Side-chain replacements in a minibinder for a Marinococcus DinB superfamily protein

The target was a DinB superfamily protein from Marinococcus.

Target sequence: MEYIENIRIQLLEEIEPVPEADWNIKTDATDWSVAQVVEHLRLFEAFVGRSMKSALETEPTTRAEEKPIQMMKYRRRPAEAPQELQPEDMEFGKQSLLEELKETRDYIRHLEEKHTSEELAARSISHPNFGPMPLHQWLEMIGLHEERHIAQIQDIKAKL

Starting binder sequence: HNLSPEELLIKIIVDFYFRKFLILQRKIESLRENSPPGNEEAEAMIEAIEEEQKEIVDIVMPYIELFF

The two are predicted to dock like this:
Amino acid sequence: MEYIENIRIQLLEEIEPVPEADWNIKTDATDWSVAQVVEHLRLFEAFVGRSMKSALETEPTTRAEEKPIQMMKYRRRPAEAPQELQPEDMEFGKQSLLEELKETRDYIRHLEEKHTSEELAARSISHPNFGPMPLHQWLEMIGLHEERHIAQIQDIKAKL
Amino acid sequence: HNLSPEELLIKIIVDFYFRKFLILQRKIESLRENSPPGNEEAEAMIEAIEEEQKEIVDIVMPYIELFF
Repeated sequence: MEYIENIRIQLLEEIEPVPEADWNIKTDATDWSVAQVVEHLRLFEAFVGRSMKSALETEPTTRAEEKPIQMMKYRRRPAEAPQELQPEDMEFGKQSLLEELKETRDYIRHLEEKHTSEELAARSISHPNFGPMPLHQWLEMIGLHEERHIAQIQDIKAKL
Repeated sequence: HNLSPEELLIKIIVDFYFRKFLILQRKIESLRENSPPGNEEAEAMIEAIEEEQKEIVDIVMPYIELFF
């Protein structure tokens, strides 16, 4: 949790100063706005929360091997997210989106507080490229994913 | 569905480099834990290990798509 909270602080430092007038601007027709990047982050965190809840409702399994999730920091192409994690091609209200993002994080904190490290390590969610990943690595993945998109947000802001 | 011989070879190669990447990542983490912040020798060692990690990613990325 310390790592992903530190990354969230950096994310908020980047997005809270963005004026409402700039929030939904798409600098290139094919690129996401700042709002759409934040919506994608919310969708991913919500997905992780729901998937963790489902996994924690099952019997414990043999601990899955840790996976090289830090490879994400070297990815150079835009993410090809699953359709359900792609932001809608619409405008998003800044205040409401920030509130929803807080709600998805509050749920992640709730799950981490309610369960031991042993319980998190004894369940997994399958990743398309890495295979079965223990839940504590899915928590860390939230931070790695946000950190990558902070760089994307910085690039968008430089073009505003 | 069973993996073709080609798909099995790709999986073996990818698994080998995933393991190599993890070993390197654990070295980075150890250097950070055992060094004071701002230690120039530790940071140089970490940068060298990260260059090896980038080479691994360049090798395996064509065979995988990382979501997110």

All structures and outcomes described here were computed, and none has been verified by measurement.

The first candidate replaced Q with L at binder position 53, in the second helix, where the glutamine had packed against the target's Y74 and hydrogen-bonded to it. When leucine was introduced, the predicted complex was weaker, and the starting sequence remained the working design. The variant could not be placed reliably on the target. Leucine's side chain cannot hydrogen-bond, which may explain the loss.

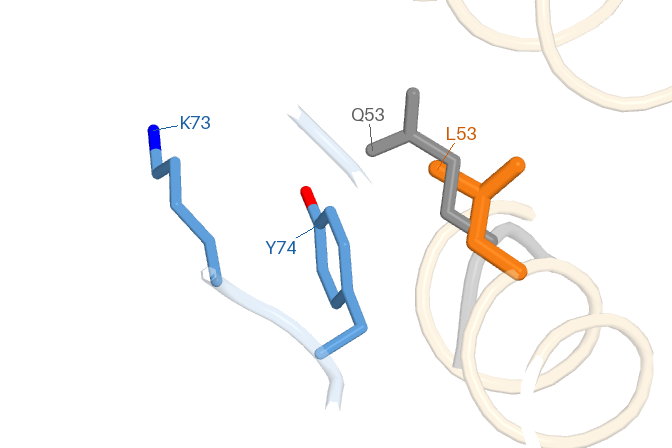
Q to L at position 53 beside target K73 and Y74, with the old side chain gray, the new one orange and target residues blue. Only one of the repeated predictions is pictured each time, with dashes for its possible hydrogen bonds; the text follows the consensus of the predictions, so the two can differ.

The second candidate changed F to K at position 67, in the binder's tail, where the ring had rested on target A81. This replacement was expected to raise affinity, and it entered the working design. The lysine lay against target P128 and made a backbone hydrogen bond to N129, while binder F68 gained contact with target H127. A flexible, polar residue may have let the tail settle better along this stretch.

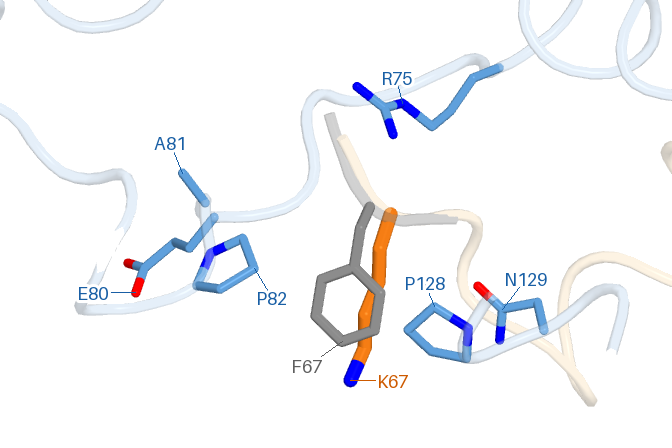
F to K at position 67, with target A81, P82, P128 and N129.

Next came F to Y at position 18, L to W at 66 and F to H at 68. F18, in the binder's first helix, had touched target P68, M71 and F130. In the tail, L66 had touched target M71, M72 and F130, and F68 had sat among target F44, P82, L85, H127, P128 and W138. Both tail residues had backbone hydrogen bonds to target R75. With these replacements, predicted affinity fell sharply, and no dependable binding arrangement emerged. Added polarity or bulk may have disturbed these largely nonpolar contacts, but no single replacement could be blamed.

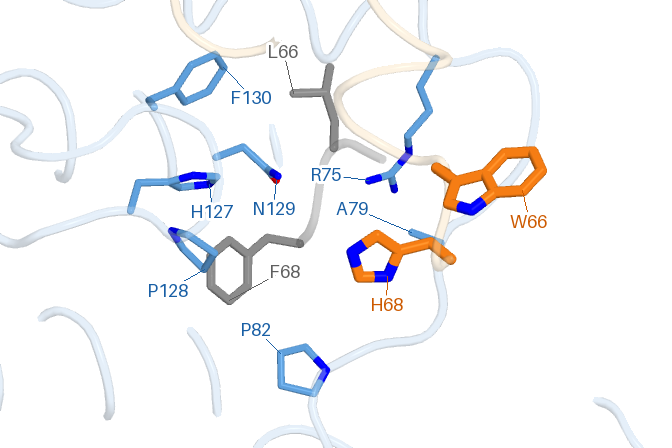
F to H at position 68 and L to W at 66, laid onto the earlier design's pose near target R75, P82, H127 and F130.

The fourth candidate combined F to Q at position 18, V to F at 60 and I to H at 64. F18 had lain on target P68, M71 and F130, whereas V60 in the second helix and I64 in the tail had only grazed target M71 and N129, respectively. The modelled complex was weaker. Q18 lost target M71, although F60 now packed there and H64 hydrogen-bonded to target N129. Those gains may not have repaid the loss of a nonpolar side chain at 18.

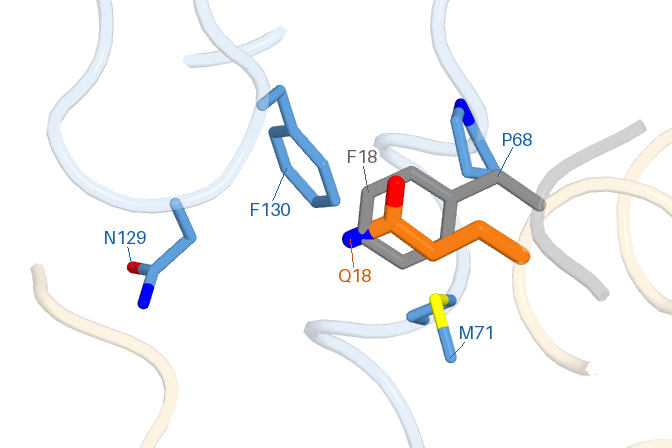
F to Q at position 18, with target P68, M71, N129 and F130.

The fifth candidate changed F to S at position 21, a first-helix site that had contacted target P68, Q70, M71 and Y74. This replacement was expected to lower affinity. Serine reached only M71, and was probably too small and polar to cover the patch.

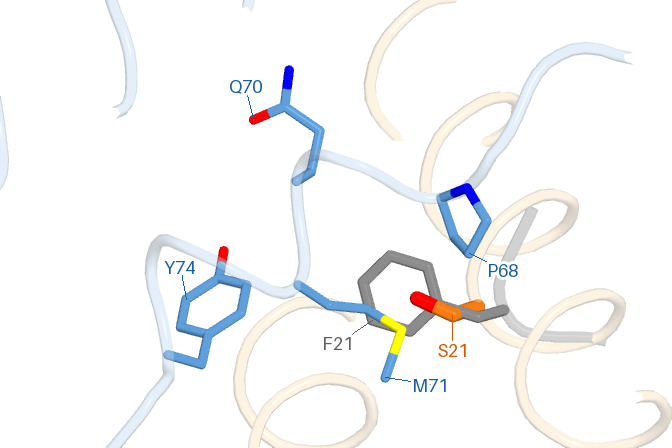
F to S at position 21, with target P68, Q70, M71 and Y74.

Another candidate changed F to H at position 16, a first-helix site without lasting target contact. With histidine introduced, computed affinity held about steady, and the working design kept F16. The histidine also stayed clear of the target, which likely explains the tolerance.

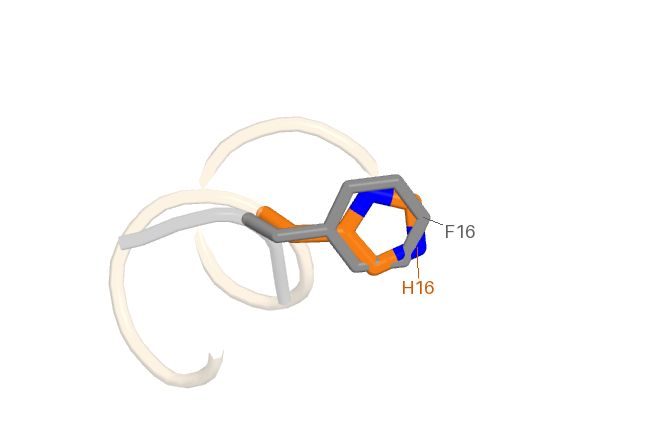
F to H at position 16, with no target residue near enough to draw.

The seventh candidate carried K to E at position 20, P to E at 36 and E to D at 65. K20 in the first helix and P36 in a loop had no persistent target partners, and E65 in the tail had brushed target A79 and N129. When these were introduced, the predicted complex was essentially no different, and they were not kept. D65 made a backbone hydrogen bond to target N129, while the other two remained out of contact. The only change at the interface preserved its charge, so little was probably disturbed.

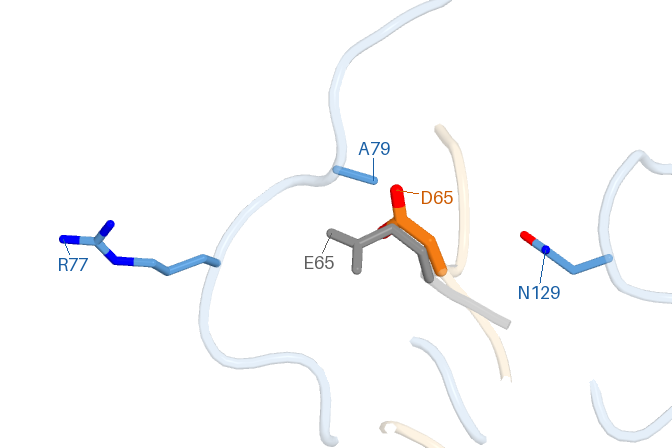
E to D at position 65, with target R77, A79 and N129.

The eighth candidate changed F to L at position 21, removing the ring that lay on target P68, Q70, M71 and Y74. Leucine here was expected to lower affinity. It kept P68 and M71 but missed Q70 and Y74, and the binder's tail lost contacts too, including the backbone bond from L66 to target R75. Being nonpolar was apparently not enough without the ring's reach and flat shape.

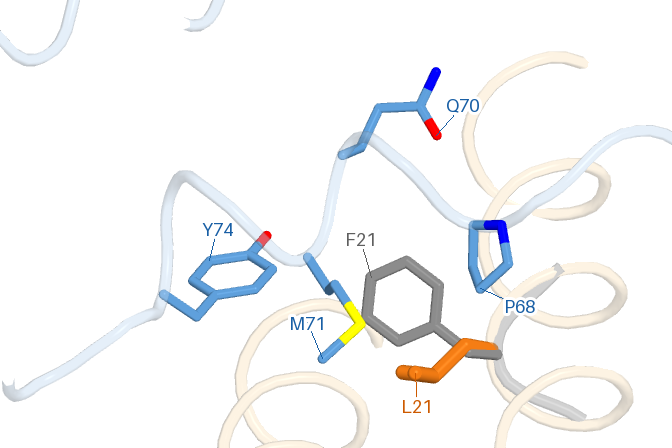
F to L at position 21, with target P68, Q70, M71 and Y74.

The ninth candidate joined R to Y at position 19, F to D at 21 and V to M at 57. R19 in the first helix had no regular target contact, while V57 in the second had shared target M71 and Y74 with F21. With these introduced, predicted affinity fell steeply, and the binder's placement became uncertain. Putting a charge on the patch that F21 had covered is a plausible cause, though it was not tested alone.

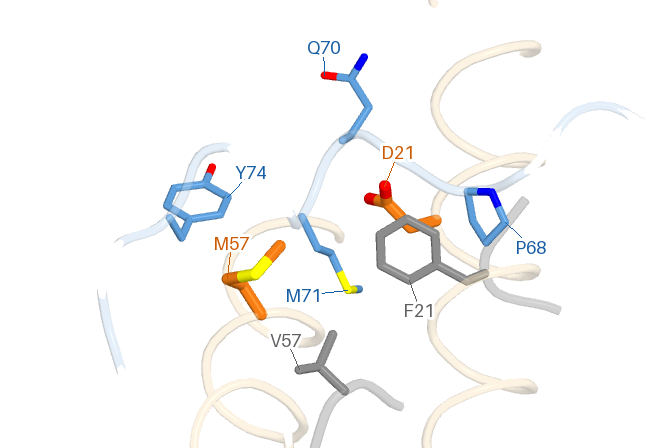
F to D at position 21 and V to M at 57, with target P68, Q70, M71 and Y74.

The tenth candidate altered the tail with I to N at position 64, E to Q at 65 and F to L at 68. I64 and E65 had skimmed target N129, and F68 had occupied the cluster around target F44 and W138. The modelled complex was about as tight as before, and the working design stood. L68 lost the ring's packing but had a backbone hydrogen bond to target R148, while N64 and Q65 hydrogen-bonded to target N129. Either these bonds compensated, or the ring mattered less than its contacts suggested.

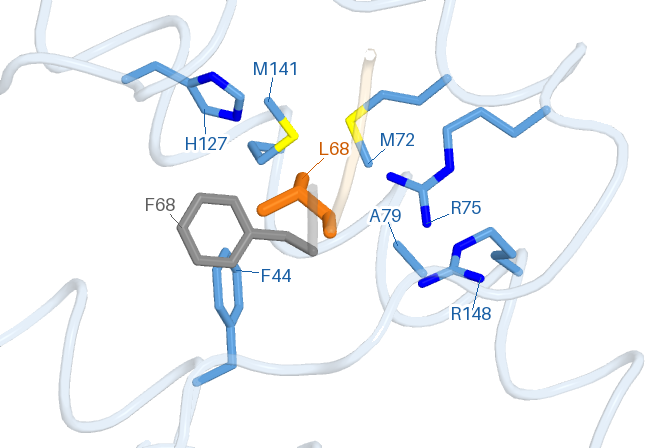
F to L at position 68, with target F44, R75, H127 and R148.

The next candidate changed F to W at position 68, enlarging the ring in that same cluster. This was expected to leave affinity intact, and it was not adopted. Tryptophan kept the packing partners, added target F47, and made its backbone bond to target R148 instead of R75. The site seemed to have room for extra bulk without rewarding it.

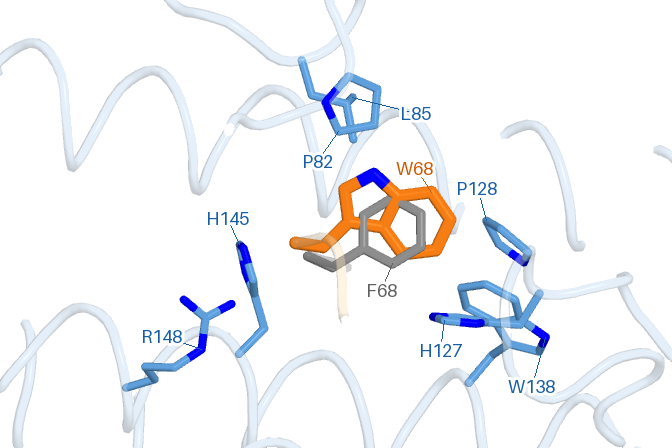
F to W at position 68, with target P82, L85, H127, W138 and R148.

The twelfth candidate combined F to Y at position 21, V to W at 57 and L to Q at 66. All three original residues had touched target M71, and the first two also Y74. With these introduced, computed affinity dropped a long way, leaving no trustworthy picture of the complex. Crowding near Y74 or lost nonpolar contact in the tail could each have contributed.

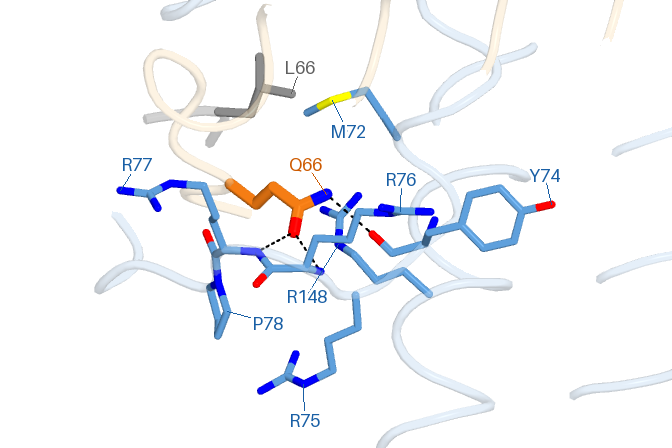
L to Q at position 66, with target M72, Y74, R75 and R76.

The thirteenth candidate changed F to W at position 21, over target P68, Q70, M71 and Y74. When tryptophan was introduced, the predicted complex was far weaker, and its contacts could not be assigned. Since smaller residues had also fared worse, the site probably fitted phenylalanine closely.

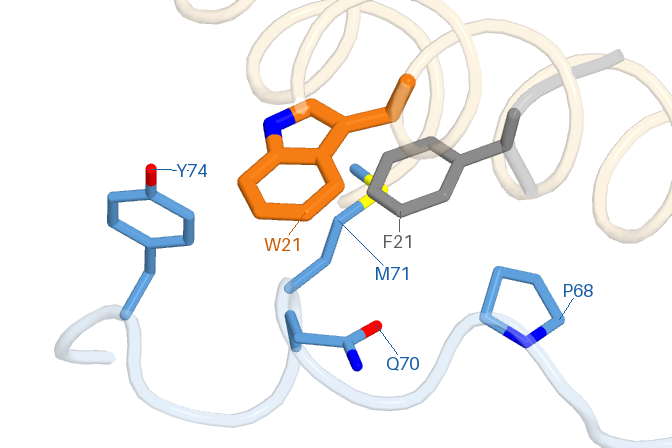
F to W at position 21, with target P68, Q70, M71 and Y74.

The fourteenth candidate changed M to E at position 61, in the second helix, where methionine had only just reached target R75. This replacement was expected to raise affinity greatly, and it joined K67 in the working design. The glutamate packed along target R75, R76 and R77 and hydrogen-bonded to the backbone of the latter two. Binder K67 gained a backbone bond to target H127, although Q53 lost its bond to target Y74 and L66 left target M71 and F130. A carboxylate likely suited this loop because it can accept backbone hydrogen bonds amid positive charge.

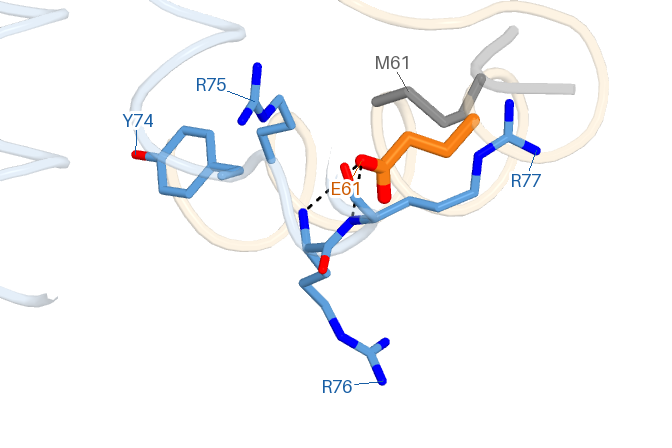
M to E at position 61, with target Y74, R75, R76 and R77.

The following candidate changed F to M at position 18, where the ring still touched target P68, M71 and F130. With methionine introduced, predicted affinity held roughly steady, so the working design was unchanged. Methionine kept those partners and added target N129, suggesting that a flexible nonpolar chain could stand in for the ring.

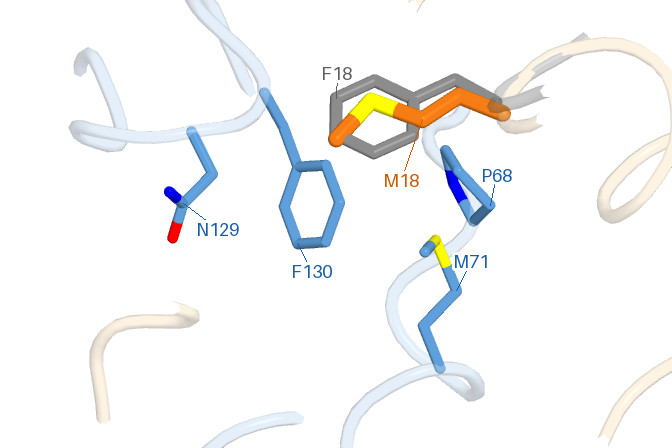
F to M at position 18, with target P68, M71, N129 and F130.

The sixteenth candidate carried K to E at position 54, E to A at 61 and K to F at 67. K54 in the second helix had leaned on target Y74, E61 had held the arginine loop, and K67 had run along target H127 to N129. When these were introduced, the modelled complex was much weaker. E54 formed a salt bridge with target R76 and F67 found packing around target M72 and F130, but A61 lost hold of the target and F68 left target H127 and P128. Undoing two favorable replacements probably outweighed the new contacts.

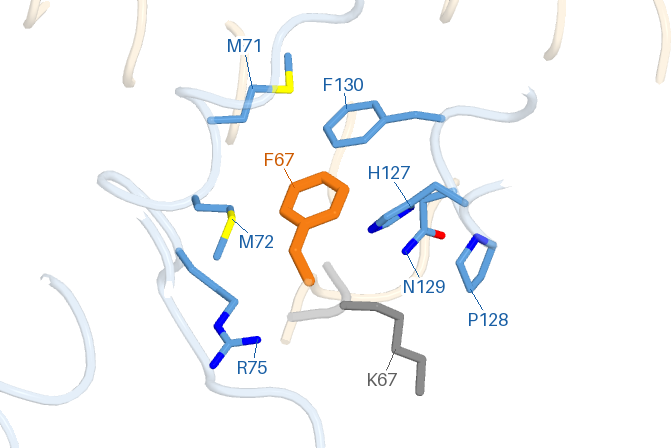
K to F at position 67, with target M72, R75, H127, N129 and F130.

The seventeenth candidate combined F to M at position 18 with two second-helix replacements, D to E at 58 and P to N at 62. F18 had covered target P68, M71 and F130, D58 had formed a salt bridge with target R76, and P62 had lightly touched target R77. Together these were expected to raise affinity, and all were kept. M18 again added target N129, E58 lost the salt bridge, and N62 hydrogen-bonded to target R77. Because M18 alone had made little difference, the gain probably involved the other replacements, perhaps through that new bond, but neither was tested separately.

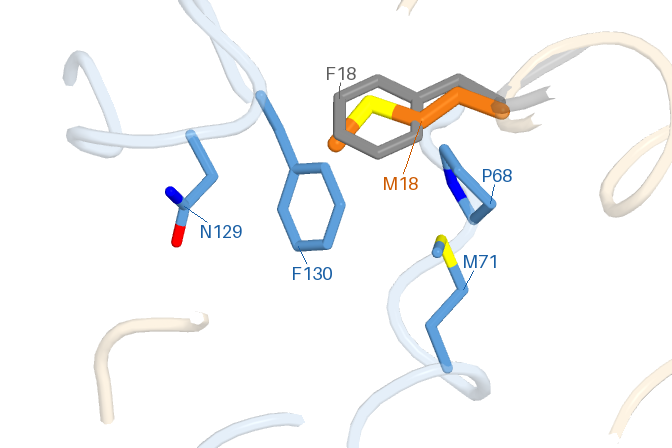
F to M at position 18 in the combined candidate, with target P68, M71, N129 and F130.

That candidate was the best overall. It differed from the start by M18, E58, E61, N62 and K67, and was predicted to bind far more tightly, with a confidently modelled interface.

Final binder sequence: HNLSPEELLIKIIVDFYMRKFLILQRKIESLRENSPPGNEEAEAMIEAIEEEQKEIVEIVENYIELKF

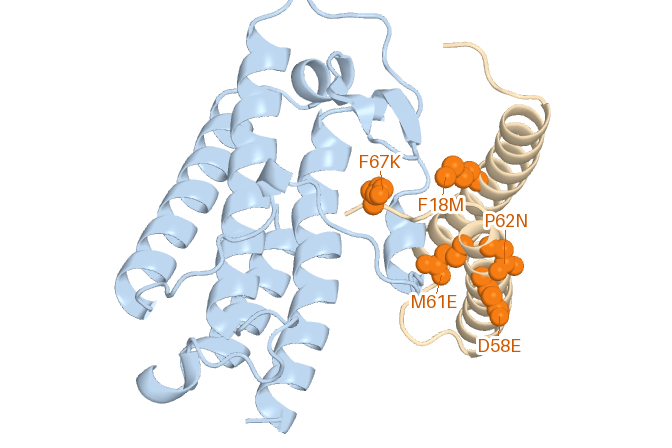
The whole final complex, with the target pale blue, the binder pale orange and side chains that differ from the start as orange spheres.

Taken together, the predictions favored a binder that covered the target's P68, M71 and Y74 patch with well-fitted nonpolar side chains. Binder position 21 did best with phenylalanine, ahead of serine, leucine and especially tryptophan. Position 18 accepted phenylalanine or methionine, and glutamine was preferred to leucine at 53. Keeping binder V57 and L66 looked prudent, although they were replaced only in combinations.

Along the target's R75 to R77 loop, the predictions strongly favored glutamate at binder position 61, possibly helped by asparagine at 62. In the tail they preferred lysine to phenylalanine at 67, beside target H127 to N129, while position 68 tolerated tryptophan and, in one combination, leucine. They argued against resizing F21 or giving up the acid at 61, and, less directly, against adding polarity or bulk around target M71.